User: The target is a head-to-tail stopper, and the binder is a 93-residue miniprotein. How does the starting design sit?
Target sequence: MIDEAVLPHLVDVLTAGTRTDRYGNEVEDWASPSRQSARAWMQQQTSAEETDQRNAQIGEWTLICNPVDVDGNPLAVTGASRVEWNSSTFEVAGPAGPAWSPEELHHYEVRLRVVEG
Starting binder sequence: MRLRLRYEDGEELTIRIDSLRRVGENRYRAPARVEDEDISVEMSVYVSDDGNRFLIFLRDRETGELYALLAEKDPDSNEIVLRAYSERLRRRR

In silico complex, binder last:
């Protein structure tokens, strides 16, 4: 895990709840998502060609965080996760990219997209 | 090129950087050597939007151990100060 002292940002990672539909299946429920706070580095980046930076300001970010929240509970960042930071909401914009040490999962590096209203 | 990072007590960490490669906006990679510890690393750098803070990863090429550093440029002196770091890196001395 990354030493949390080097991660200056605090984010919330949101996971959909579940509900049972009329057929007995469990489905995602975003009415009351679960929320875990984590130390992180939030990096703005551009997915556009590098010559026009205006579209990148609203576009893509990289989240760097440990697989543990601030309370020490396990944290999984998946393609269904959402992130809130600095009064903005982000959705995962690609496969979660775990980074490994020789022994275990070390941390996440995850691409995010700002959710536009 | 040499990156000199200053601990709070004035001691210095020197990283010799070979061919620095831009891999994205505010994102760089390089093969490097931490001279004080004499370890060969792969270095990855994320630069904050204002250009003043750096998240630096150093992966030991032989062991795979990952060190993380948070560095900040002092606007008055242009020195780069380590705000936080993996203590194992310093303890190798």
């Amino acid at each position: 895990m990354i030493d949390e002292a080097v991660l200056p940002h605090l984010v919330d990672v949101l996971t959909a709840g579940t509900r049972t539909d009329r057929y007995g299946n469990e489905v995602e429920d975003w009415a009351s998502p679960s929320r875990q706070s984590a130390r992180a580095w939030m990096q703005q980046q551009t997915s556009a060609e590098e010559t026009d930076q205006r579209n990148a300001q609203i576009g893509e970010w990289t989240l760097i965080c440990n697989p543990v929240d601030v309370d020490g509970n396990p944290l999984a960042v998946t393609g269904a996760s959402r992130v809130e930071w600095n009064s903005s909401t982000f959705e995962v914009a690609g496969p979660a990219g775990p980074a490994w040490s020789p022994e275990e999962l070390h941390h996440y590096e995850v691409r995010l997209r700002v959710v536009e209203g | 090129m040499r990156l000199r990072l200053r601990y709070e007590d004035g001691e210095e960490l020197t990283i010799r950087i070979d061919s620095l490669r831009r891999v994205g906006e505010n994102r760089y990679r390089a093969p490097a050597r931490v001279e004080d510890e004499d370890i060969s690393v792969e270095m990855s750098v994320y630069v904050s939007d204002d250009g003043n803070r750096f998240l630096i990863f150093l992966r030991d090429r032989e062991t795979g151990e990952l060190y993380a550093l948070l560095a900040e440029k002092d606007p008055d002196s242009n020195e780069i100060v380590l705000r936080a770091y993996s203590e194992r890196l310093r303890r190798r001395r």

Advisor: The modelled binder lays several strands against the target. Binder Y46 packs on target W41, Q43 and I64 and hydrogen-bonds to E109, while V47 bonds through its backbone to Q43. On the next strand, R53 packs on target P8, L55 on W41, and F57 on I2 and I64, and the R59 side chain bonds to the backbone of W100. Further along, L66 meets target H106, L70 meets V6, and A84 meets A5 and V6. Every verdict on binding here rests on a computed interface score, and the structures are modelled too; nothing is measured.

User: The first candidate combines F57W, R59E and L66F, all on the binder's strands. What happens?

Advisor: The modelled interface deteriorates sharply, so the starting design remains the incumbent. F57 had packed on target I2 and I64, R59 had bonded to the W100 backbone, and L66 had packed on H106. None of the replacements is placed reliably. Bulk may contribute, since W57 and F66 are both larger than what they replace, but the three effects can't be separated.

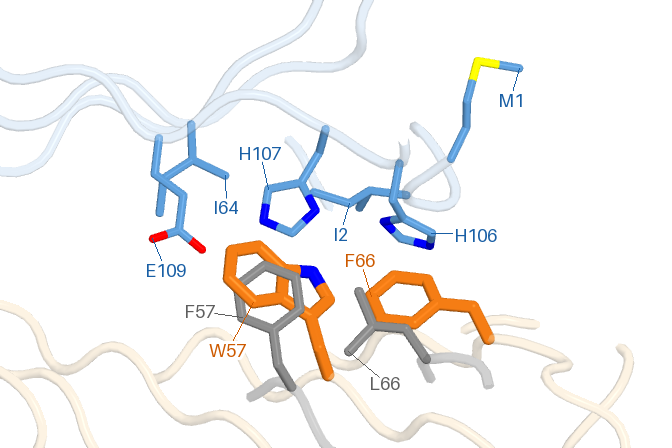
Binder substitutions F57W and L66F near target I2, I64, H106 and H107, with the old side chains gray, the new ones orange and the target's residues blue. These views use one predicted model apiece and draw its polar contacts as dashes; the text counts only contacts that most of the models share.

User: Next is Y46F alone, which removes just a hydroxyl group. Does it matter?

Advisor: It is predicted to be deleterious, and the incumbent stays. F46 still packs on target W41, Q43 and I64, but the hydrogen bond to E109 is gone. Binder L66 picks up packing on H107. Losing the polar link to E109 probably costs more than that gain returns in this background.

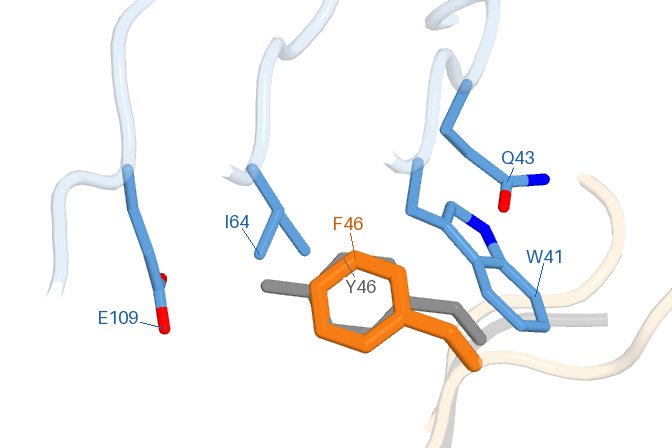
Y46F on the binder, beside target W41, Q43, I64 and E109.

User: What about L66Q with A84I, on two neighboring parts of the sheet?

Advisor: Together they are predicted to be neutral, so neither is carried forward. Q66 keeps its packing on target H106 and adds a side-chain hydrogen bond to the W100 backbone. I84, however, loses A84's steady contact with A5 and V6, and binder R53 no longer packs on P8. The gain and the losses may roughly cancel.

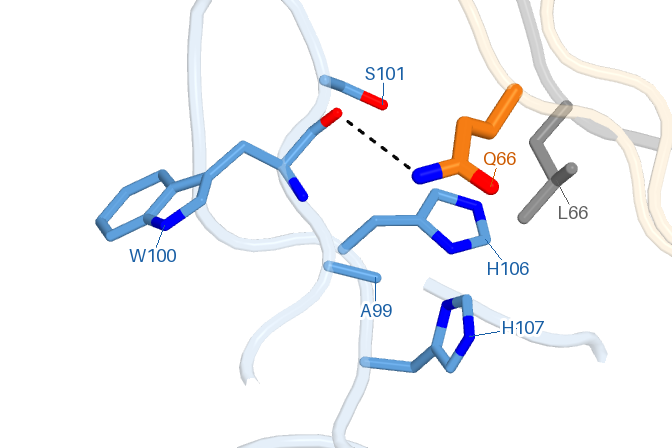
L66Q on the binder, near target W100, S101, H106 and H107.

User: And N26T in a loop, paired with L55V on a strand?

Advisor: This candidate scores below the incumbent, which is kept. N26 had made only light contact with target Q43, whereas L55 packed on W41. Neither new side chain has a dependable position. V55 is smaller than leucine and may cover less of W41, though the pair doesn't show which substitution does the harm.

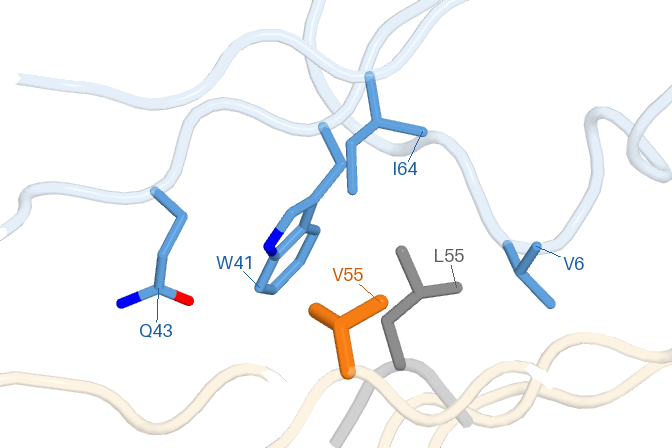
L55V on the binder, facing target V6, W41 and I64.

User: Then R53K and A68R. One keeps its positive charge; the other adds one.

Advisor: A large predicted loss, and the incumbent is unchanged. R53 had packed on target P8, and A68 sat lightly against I2 and V6. The model can't settle either replacement. R68 brings a long, charged chain to a small, oily spot, which is a plausible source of trouble, but K53 isn't cleared.

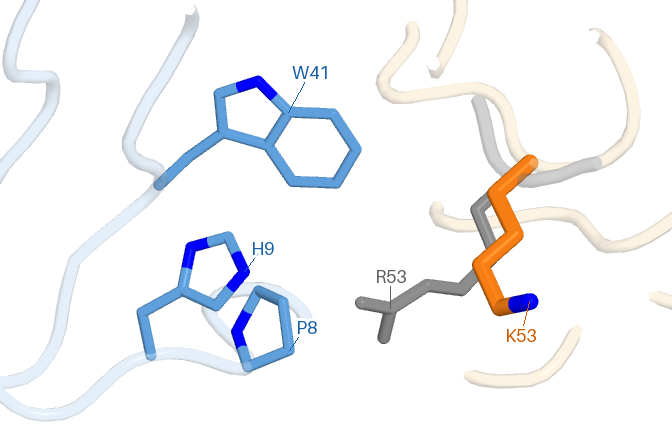
R53K on the binder, laid onto the earlier design's pose, near target P8, H9 and W41.

User: Back to position 46, now with Y46K alone.

Advisor: Y46K is computed to be strongly unfavorable, and the incumbent holds. With a single substitution, the loss belongs to K46 itself. Y46 packed on target W41, Q43 and I64 and bonded to E109; K46 has no trustworthy placement. Its positive charge might suit acidic E109, but it seems unable to make up for the lost aromatic ring.

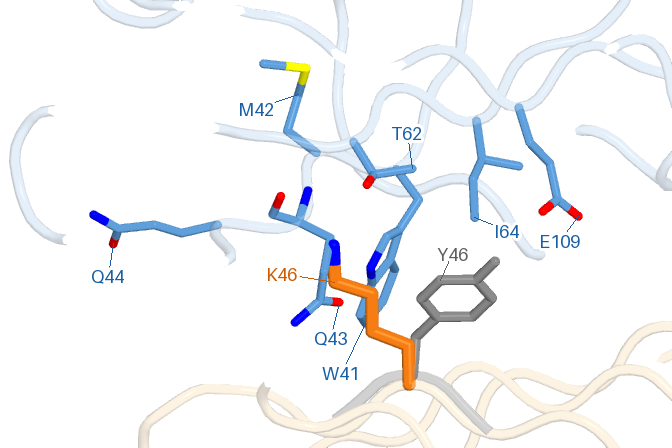
Y46K on the binder, laid onto the earlier design's pose, near target W41, Q43, I64 and E109.

User: The next candidate has V47T, L55T and G64L. How does it fare?

Advisor: It falls far below the incumbent and is dropped. V47 had bonded to target Q43 through its backbone, L55 had packed on W41, and G64 had lightly touched P102. None of those contacts can be confirmed in the variant. T55 is smaller and more polar than leucine, a likely poor match for W41, but the other two substitutions may share the blame.

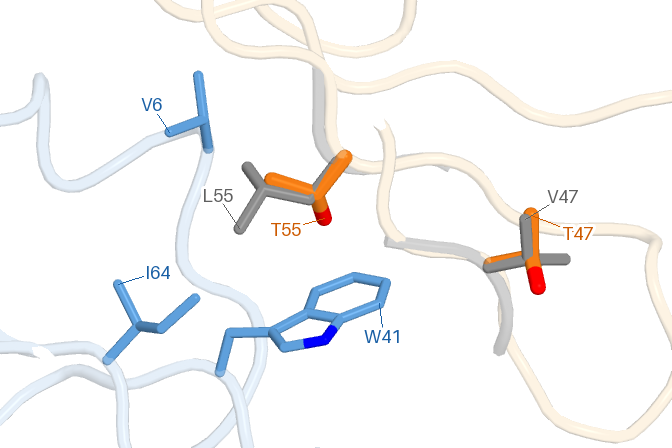
V47T and L55T on the binder, laid onto the earlier design's pose, near target V6, W41 and I64.

User: E25H, L66A and A84W: a loop residue and two on strands?

Advisor: A predicted loss, so the incumbent stays. E25 had only brushed target Q43 and T46, while L66 packed on H106 and A84 on A5 and V6. The new side chains aren't placed with confidence. A66 may be too small for its site and W84 too large, but the candidate doesn't isolate either.

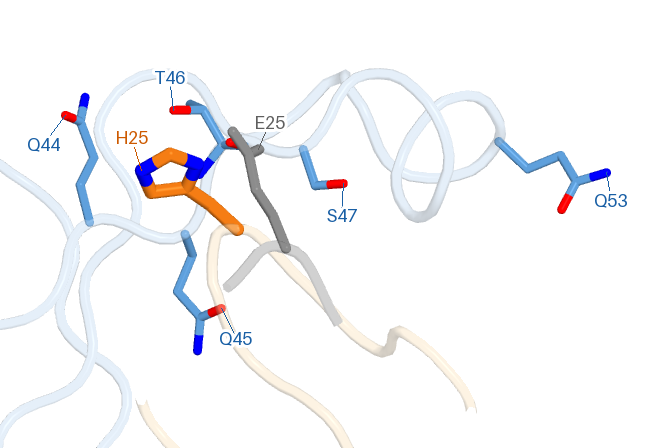
E25H on the binder, near target Q44, Q45, T46 and S47.

User: V47H with L70F?

Advisor: The modelled interface deteriorates by a wide margin, and the incumbent is retained. V47's backbone bond to target Q43 and L70's packing on V6 both lose their reliable placement. F70 is still hydrophobic, so if it contributes, size is a likelier reason than polarity. H47 could equally be responsible.

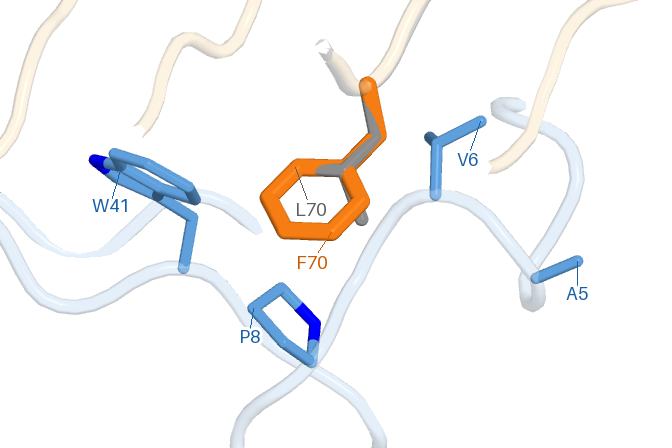
L70F on the binder, laid onto the earlier design's pose, near target A5, V6, P8 and W41.

User: Now G24E on a strand, together with L66I.

Advisor: This pair brings a predicted gain and becomes the new incumbent, with both substitutions carried forward. G24 had no steady contact; E24 packs on target Q45 and forms a salt bridge with R111. I66 packs on H107 as well as H106, and binder Y46 now also packs on E109. The opposite charges of E24 and R111 offer a sensible reason, though I66 may contribute too.

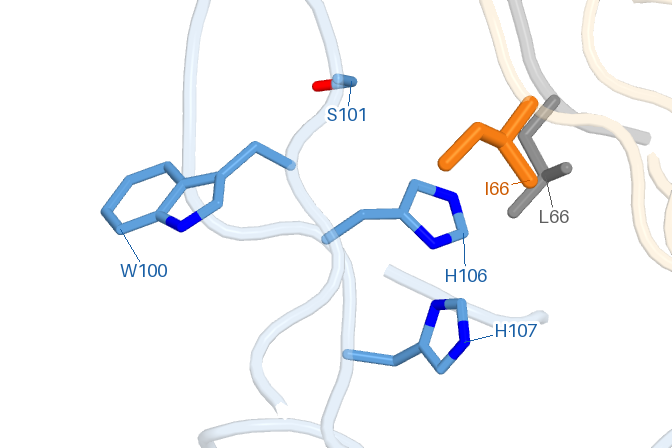
L66I on the binder, near target W100, S101, H106 and H107.

User: On that new background, L55R and R59Q?

Advisor: They are predicted to be highly deleterious, and the incumbent is unchanged. L55 now packs on target I64 as well as W41, and R59 bonds to the W100 backbone. Neither replacement has a credible pose. R55 puts a charge against two hydrophobic residues, a probable mismatch, while the part played by Q59 stays unclear.

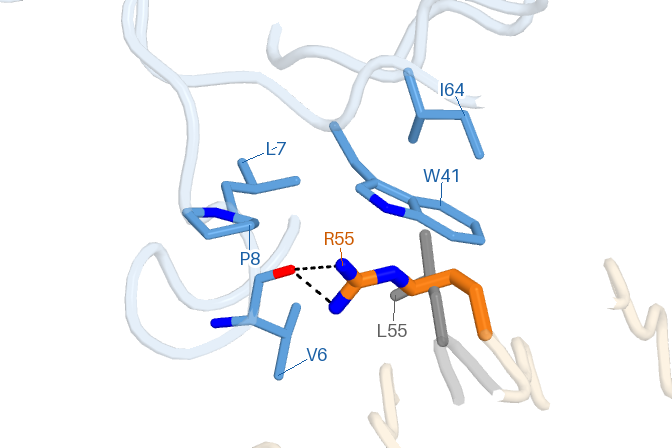
L55R on the binder, near target V6, P8, W41 and I64.

User: What do three loop substitutions do together: E25P, N26Y and D49P?

Advisor: The candidate scores above the incumbent and replaces it, so all three are kept. P25 packs on target Q45 and S47, where E25 had only light contact. Y26 lightly touches Q43, Q44, Q45 and T46 instead of Q43 alone, while P49 keeps just a light touch on Q44. Elsewhere, binder S86 bonds to the D3 backbone, and R27 no longer sits close to the like-charged R111. The broader loop contact may help, but no single substitution can claim the gain.

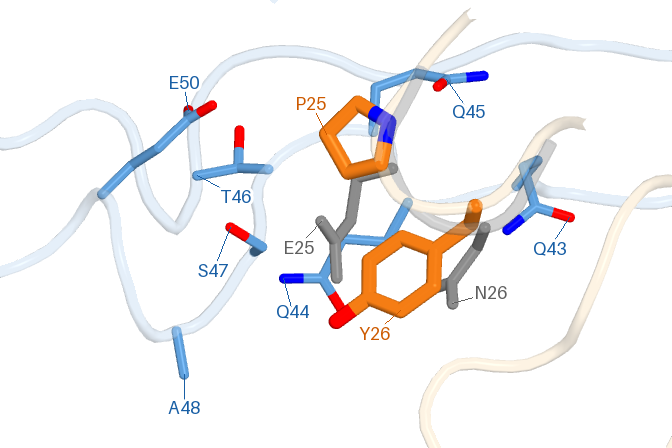
E25P and N26Y on the binder, near target Q43, Q44, Q45, T46 and S47.

User: And L55D with F57M on the central strand?

Advisor: Computed to be very unfavorable, so the incumbent remains. L55 packed on target W41 and I64, and F57 on I2, I64 and H107; neither D55 nor M57 is confidently positioned. An acidic group facing W41 and I64 is a likely problem, but M57 also gives up an aromatic ring, and the two are not tested apart.

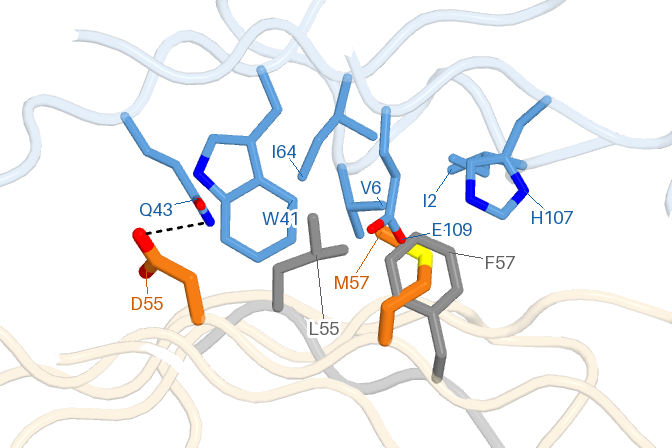
L55D and F57M on the binder, near target I2, W41, I64 and H107.

User: F57R and I66S, then?

Advisor: Again a large predicted loss, with no change of incumbent. F57's packing on target I2, I64 and H107 and I66's on H106 give way to side chains with no dependable pose. Both replacements are polar where the contacts had been largely hydrophobic, which may be why, though their shares are unknown.

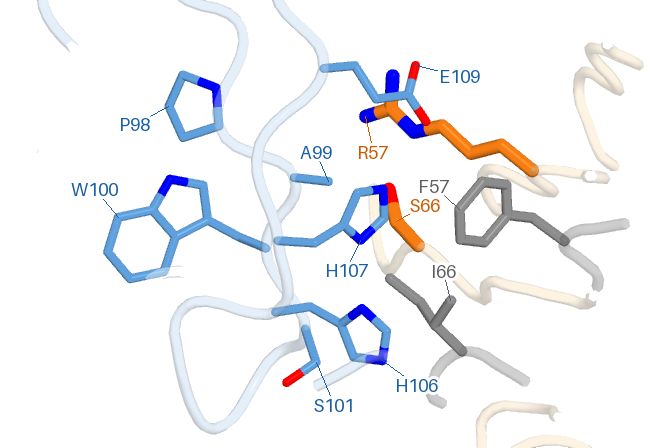
F57R and I66S on the binder, near target W100, H106, H107 and E109.

User: R59N with E65F, near the end of the sheet?

Advisor: The pair is predicted to be neutral, and the incumbent is kept. N59 loses the bond to the target's W100 backbone, F65 touches P102 only lightly where E65 had packed on it, and binder Y46 stops packing on E109. These contacts don't explain why the score holds level.

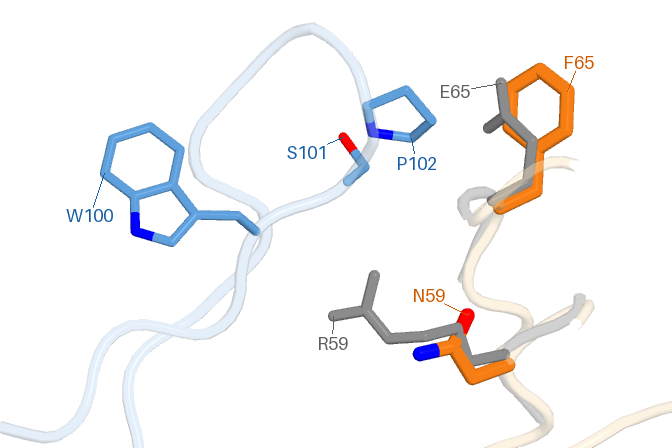
R59N and E65F on the binder, near target W100, S101 and P102.

User: A single loop substitution next: S48Q.

Advisor: The modelled interface improves, and S48Q joins the new incumbent. S48 had barely reached target W41. Q48 packs on it, and its side chain hydrogen-bonds to the backbone of M42. Binder P49 now packs on Q44, while Y46 loses its packing on E109 and S86 its bond to the D3 backbone. Glutamine's longer polar side chain probably explains the new reach.

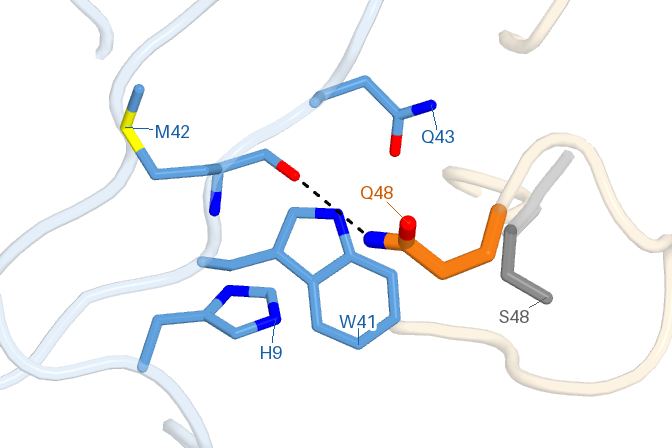
S48Q on the binder, near target H9, W41, M42 and Q43.

User: Y46F comes back here, this time with S86D.

Advisor: The pair is predicted to be beneficial, and both substitutions enter the new incumbent. F46 keeps its packing on target W41, Q43 and I64 but gives up the hydrogen bond to E109, and D86 loses S86's contact with D3. The contacts show losses only, so they don't explain the gain. Y46F alone scored below an earlier incumbent; whether the changed background or S86D makes the difference is unresolved.

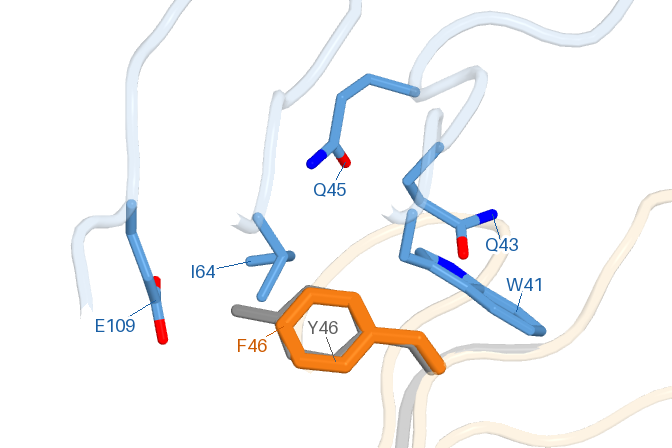
Y46F on the binder, near target W41, Q43, I64 and E109.

User: Which design ends up best, and what does this target want from a binder?

Advisor: The last candidate is the overall best, and it scores far above the starting design.
Final binder sequence: MRLRLRYEDGEELTIRIDSLRRVEPYRYRAPARVEDEDISVEMSVFVQPDGNRFLIFLRDRETGEIYALLAEKDPDSNEIVLRAYDERLRRRR

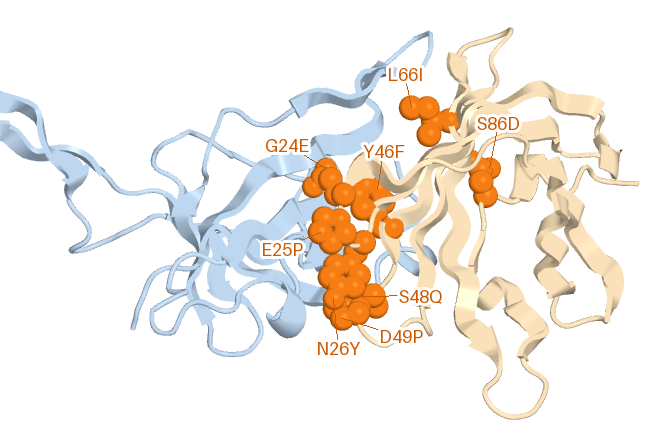
The whole final complex, with the target pale blue, the binder pale orange and the side chains that differ from the start shown as orange spheres.

The predictions favor a hydrophobic core against target I2, V6, W41 and I64. On the binder, that means leucine at 55 and 70, phenylalanine at 57 and an aromatic residue at 46. Lysine at 46 is clearly disfavored on its own; tyrosine or phenylalanine there depends on context. Every replacement tried at 55, 57 and 70 accompanies a loss, but always alongside other substitutions, so those lessons are strong hints rather than proof.

Position 66, facing H106 and H107, seems to suit a mid-sized side chain: isoleucine is in the best design, and glutamine is tolerated in one pair. Alanine at 68 and 84 fits tight spots near I2, A5 and V6, and bulk or charge there is a risk, although isoleucine at 84 appears in a neutral pair.

Around this core, polar reach is favored. Q48 has the clearest support, having been tested alone, with its contacts to W41 and the M42 backbone. E24 pairs with basic R111, and R27 with acidic E109. P25, Y26 and P49 arrive together in a gain along the Q43 to S47 stretch. R59 bonds to the W100 backbone, but the neutral result with N59 leaves its importance open. Above all, avoid placing charged side chains against W41 and I64.